Mutations in a minibinder against a Rhizobiaceae beta/gamma crystallin domain protein

The target was a beta/gamma crystallin 'Greek key' domain-containing protein from Rhizobiaceae, or possibly one domain of it.

Target sequence: MKKTALLLSFALIASPAMAISRYNSQSMTCQSARAAIHNEGAVIFRYPSKRVPGMALYDRYVRNSRFCDGNKYAEWTRIPTKDNPSCRVLNCQNIDNLDGMILVPDNSL

Its site combined a largely nonpolar helix and loop, from Ser9 to Ser21, with strands carrying Arg22, Arg46 and Tyr58. The binder had 70 residues, forming two helices joined by a loop.

Starting binder sequence: NIIKIIYKIFIKQFFFLLKQLRQAEEDLENAQGGPGGYTPEDAKREIRHIKRLLIIQKIKIIFLKKLLND

Folding the sequences together gives this model.
Amino acid sequence: MKKTALLLSFALIASPAMAISRYNSQSMTCQSARAAIHNEGAVIFRYPSKRVPGMALYDRYVRNSRFCDGNKYAEWTRIPTKDNPSCRVLNCQNIDNLDGMILVPDNSL
Amino acid sequence: NIIKIIYKIFIKQFFFLLKQLRQAEEDLENAQGGPGGYTPEDAKREIRHIKRLLIIQKIKIIFLKKLLND
Repeated sequence: MKKTALLLSFALIASPAMAISRYNSQSMTCQSARAAIHNEGAVIFRYPSKRVPGMALYDRYVRNSRFCDGNKYAEWTRIPTKDNPSCRVLNCQNIDNLDGMILVPDNSL
Repeated sequence: NIIKIIYKIFIKQFFFLLKQLRQAEEDLENAQGGPGGYTPEDAKREIRHIKRLLIIQKIKIIFLKKLLND
């Protein structure tokens, strides 16, 4: 293979499209939503607010604490899905929420 | 023709990135961050990241288009 063709092939392969995926969680089953997080590491889910009619919320959900910034860890929360209005998933929360505990939970999807 | 196949894949990836950008911008304008601490500033940072990826993808597509025309 000529050096020019090899360099072009390498450059094209080495430039992946890496944007966080966004989903409407109420268009997915709980199993599918959890699988998306597991497979992708982190996703954005959108869903209607329970408190304010007509308002949508969005948030980032993670597979485990490795997908959180510095002083944060993955903690259980719930999102609405097509088949489960209270699907258990993980989001990043501040370690200070643990009230000074030295043991950080190791939660994982 | 392998180059033409790769070109079509990159076009599909480009439109995927445009869809993600449009959705991210709509969320910032028309929705609120949930209880999980994903802030508007985090969302703006992701939008900037997607815009950079679009520029790179566009360059890749232009380069492949030129190869196909040669």

All structures and binding changes described here came from computational modelling of the interface, and none was measured.

Mutant 1. In the predictions, D27Y with L53W appeared to compromise binding. In the binder's first helix, Asp27 had formed salt bridges with target Arg22 and Arg46, while Leu53 in the second lay against target Met18. The mutant could not be placed reliably. Either aromatic ring may have been too bulky, and the starting design remained the running best.

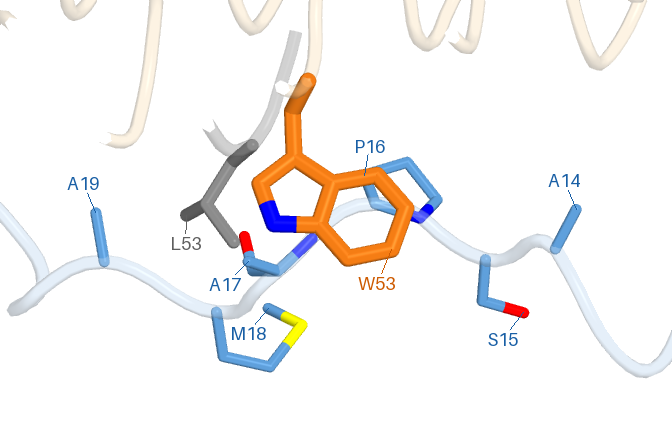
L53W near target residues Ala14 to Ala19, with the old side chain in gray, the new one in orange and the target's residues in blue. Here and below, any dashes link polar atoms that lie close in one sampled model; the text follows the consensus of the predictions, so the two can differ.

Mutant 2. The G33P substitution was predicted to enhance affinity greatly. Gly33 in the binder's loop had only grazed target Leu57 and Tyr58, whereas proline packed against Tyr58. Binder Gly37 and Lys60 also gained hydrogen bonds. Proline probably stiffened the loop while offering the aromatic ring a nonpolar surface. The mutation was carried forward.

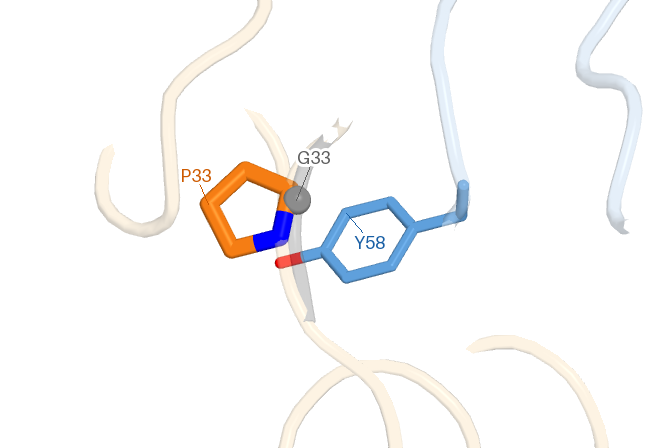
G33P beside target Tyr58.

Mutant 3. Introducing D27N was expected to raise binding. Binder residue 27 exchanged its two salt bridges for a hydrogen bond to target Arg46 and stayed against target Tyr58. Binder Glu26 took up a salt bridge with Arg46, although Pro33 lost its packing. A neutral amide may have been less costly to bury here than a carboxylate. This mutant became the running best.

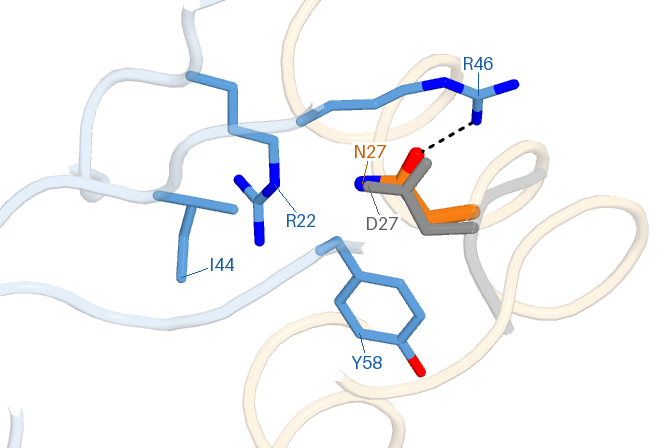
D27N with target Arg22, Ile44, Arg46 and Tyr58.

Mutant 4. As modelled, Q20T appeared to be neutral. Gln20 in the binder's first helix had hydrogen-bonded to the backbone of target Arg22, which the shorter threonine scarcely reached. That bond was perhaps dispensable, or offset by a new one between binder Lys60 and target Ser15. The mutation was not kept.

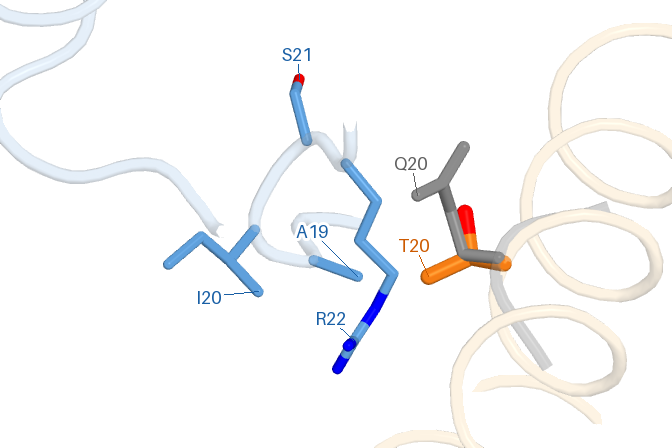
Q20T alongside target Ala19 to Arg22.

Mutant 5. The L17M substitution left predicted affinity about the same. Leu17 in the binder's first helix had rested on target Ala17, and methionine made only glancing contact. Nearby, binder Gln13 and Phe16 gained packing on target Met18, which may have balanced the loss. Leu17 stayed.

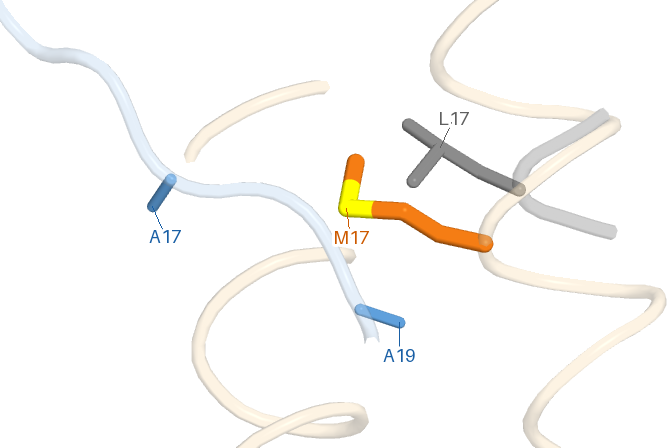
L17M near target Ala17 and Ala19.

Mutant 6. Introducing F10M and Q23R was predicted to lower binding sharply. In the binder's first helix, Phe10 had brushed target Ile13 and Gln23 had packed against target Arg22. No dependable pose emerged for the mutant. Repulsion between the new arginine and Arg22 was a plausible cause, but neither mutation was tested alone. Both were dropped.

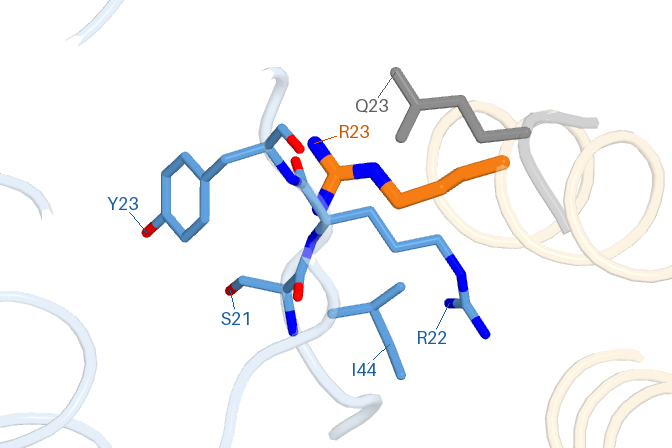
Q23R laid onto the earlier design's pose, with target Ser21, Arg22, Tyr23 and Ile44.

Mutant 7. By the computed ranking, Q57R with K60G appeared to be neutral. In the binder's second helix, Lys60 had packed on target Leu12 and hydrogen-bonded to the backbone of target Ser15. Glycine held neither contact, and binder residue 57 remained peripheral. New packing by binder Gln20 and Ala24 may have compensated, or the lysine contributed little. The running best was unchanged.

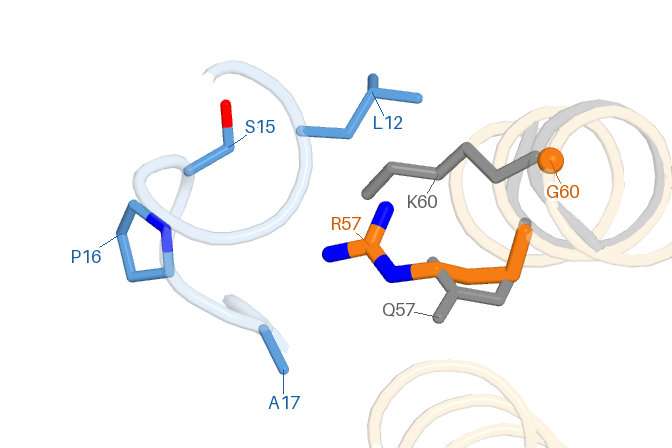
K60G and Q57R near target Leu12, Ser15, Pro16 and Ala17, with the old binder laid onto the new pose.

Mutant 8. The E26Q and L28F substitutions greatly reduced predicted affinity. Both lay in the binder's first helix. Glutamine lost the salt bridge from Glu26 to target Arg46, while phenylalanine, like the leucine before it, hardly met target Tyr58. The lost charge pair may have mattered, but its effect could not be separated from the added bulk. Neither mutation was kept.

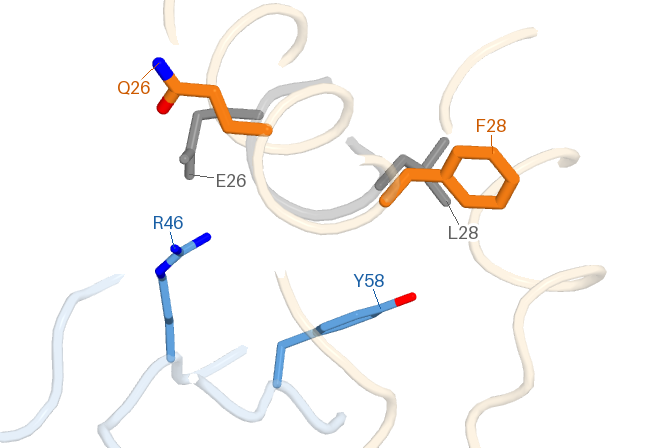
E26Q and L28F with target Arg46 and Tyr58.

Mutant 9. Introducing A31P was expected to lower binding severely. Ala31 in the binder's loop had sat against target Ala56 and Tyr58, and the mutant's position on the target was uncertain. Proline restricts the backbone and lacks an amide hydrogen, so it may have distorted the adjoining stretch, where binder Gln32 and Gly34 paired with the target's backbone. The running best stood.

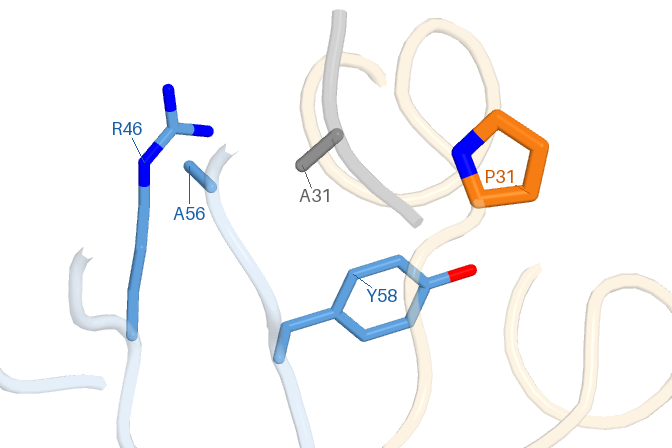
A31P laid onto the earlier design's pose, with target Arg46, Ala56 and Tyr58.

Mutant 10. In the model, Q32V with P40M appeared to be neutral. Valine preserved the binder loop's packing on target Met55 and its backbone hydrogen bonds to target Ala56 and Tyr58, bonds that need no particular side chain. Residue 40 in the binder's second helix stayed marginal. Binder Glu26 lost its salt bridge here too, amid contacts gained elsewhere, suggesting that this loss alone did not explain mutant 8. Neither mutation was retained.

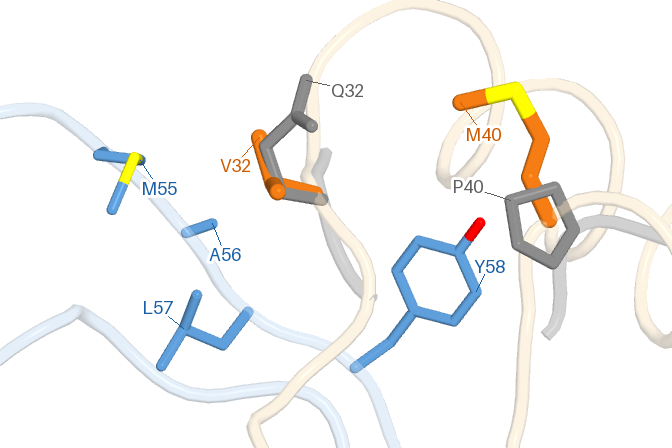
Q32V and P40M near target Met55 to Tyr58.

Mutant 11. The H49L substitution was neutral with respect to predicted affinity. His49 in the binder's second helix had only skimmed target Met18, and leucine found no lasting contact. The added hydrophobic surface apparently had nothing to pack against. His49 stayed.

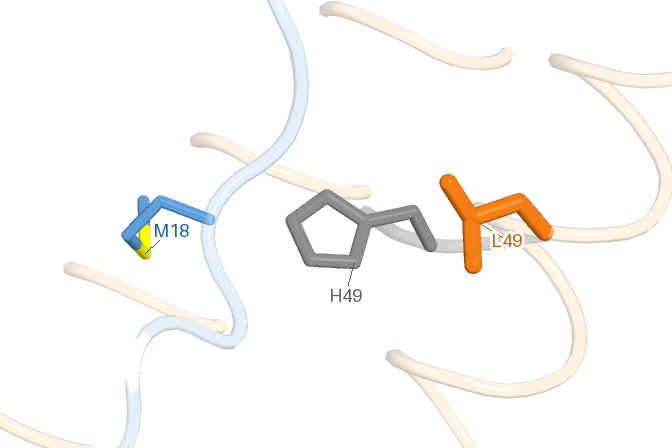
H49L near target Met18.

Mutant 12. Introducing A31G and A43E was predicted to raise binding. In the binder's second helix, Ala43 had scarcely reached target Tyr58, whereas glutamate packed against it and formed a salt bridge with target Arg22. Glycine at binder position 31 loosened the loop's contact with target Ala56 and Tyr58. The new charge pair suited this basic patch, but a more flexible loop could also have helped. Both mutations entered the running best, their shares unresolved.

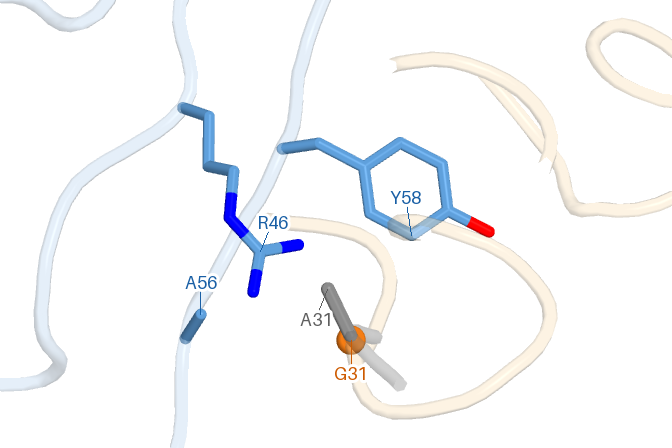
A31G with target Arg46, Ala56 and Tyr58.

Mutant 13. As computed, the reversion N27D appeared to compromise binding. Aspartate replaced the hydrogen bond to target Arg46 with salt bridges to both Arg22 and Arg46, while binder Gln13, Phe16 and Gln23 lost packing contacts. This agreed with mutant 3: the salt bridges may not have repaid the cost of stripping water from a charge here. Asn27 was retained.

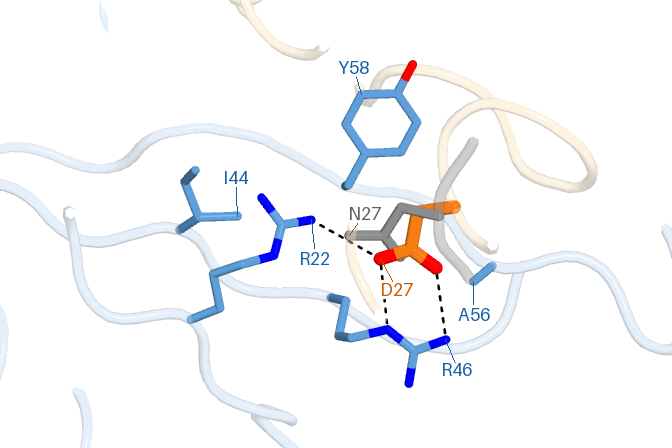
N27D with target Arg22, Ile44, Arg46, Ala56 and Tyr58.

Mutant 14. The A24I substitution reduced predicted affinity. Ala24 in the binder's first helix had lightly touched target Arg22, and isoleucine packed against it. However, binder Gln20 lost its hydrogen bond to that arginine's backbone, and binder Gln13 and Phe16 lost their packing. The branched side chain may have nudged the helix out of place. Ala24 stayed.

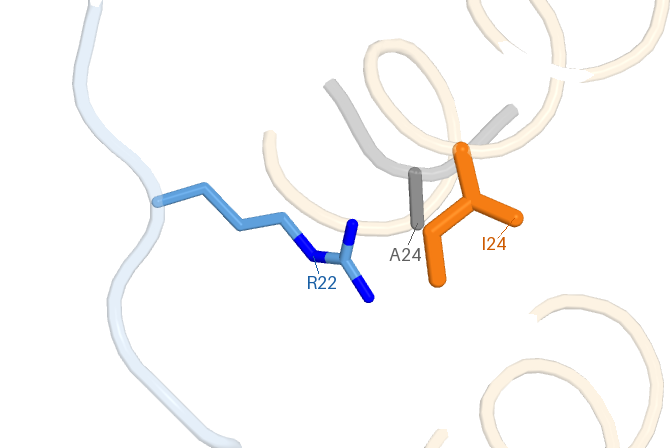
A24I beside target Arg22.

Mutant 15. Introducing Q20Y was expected to leave binding intact. Binder Gln20 had hydrogen-bonded to target Arg22 and packed against it. Tyrosine gave up the hydrogen bonds but lay against both Ser21 and Arg22 of the target, so its broad ring may have made up the difference. It was not carried forward.

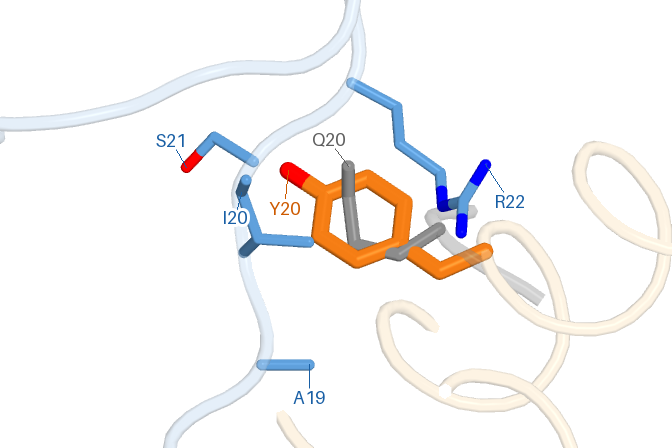
Q20Y alongside target Ala19 to Arg22.

Mutant 16. In the predictions, Q20E appeared to be neutral. Glutamate kept the hydrogen bond to the backbone of target Arg22, added a salt bridge to its side chain and packed on target Ser21. These contacts did not explain the lack of improvement, though packing lost by binder Gln13, Phe16 and Gln23 may have offset them. Gln20 stayed.

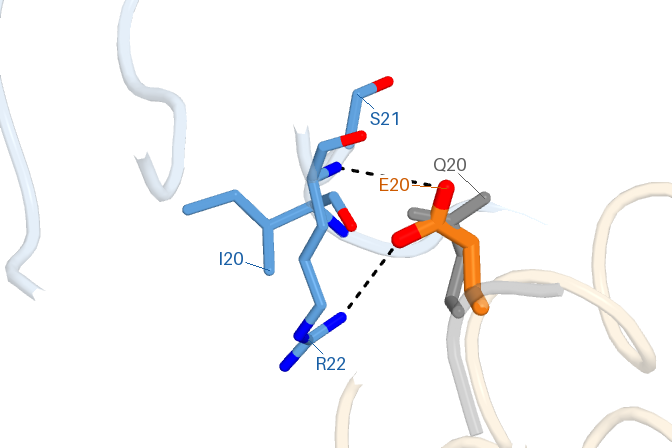
Q20E with target Ile20, Ser21 and Arg22.

The best design overall was mutant 12, which carried D27N, A31G, G33P and A43E. It was predicted to bind far better than the starting design, and its interface was modelled with confidence.

Final binder sequence: NIIKIIYKIFIKQFFFLLKQLRQAEENLENGQPGPGGYTPEDEKREIRHIKRLLIIQKIKIIFLKKLLND

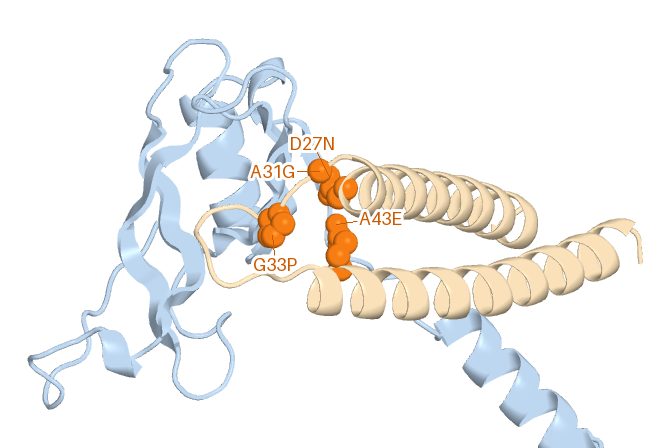
The whole final complex, with the target in pale blue, the binder in pale orange and the side chains that differ from the start as orange spheres.

The predictions favored a binder centered on target Tyr58, Arg22 and Arg46. The binder's loop paired with the target's backbone through Gln32 and Gly34, laid Tyr38 across target Ile44 and Tyr58 to Arg60, and benefited greatly from proline at position 33. Facing the arginines, the favored binder had neutral Asn27, acidic Glu26 and Glu43, and small Ala24 and Gly31, although the glutamates and the glycine were only tested in double mutants. Binder position 20 accepted varied side chains, and the mutations tried at 17, 32, 40, 49, 57 and 60 made little predicted difference. The predictions argued against proline at binder position 31, aspartate at 27 and isoleucine at 24, and against the pairs D27Y with L53W, F10M with Q23R, and E26Q with L28F.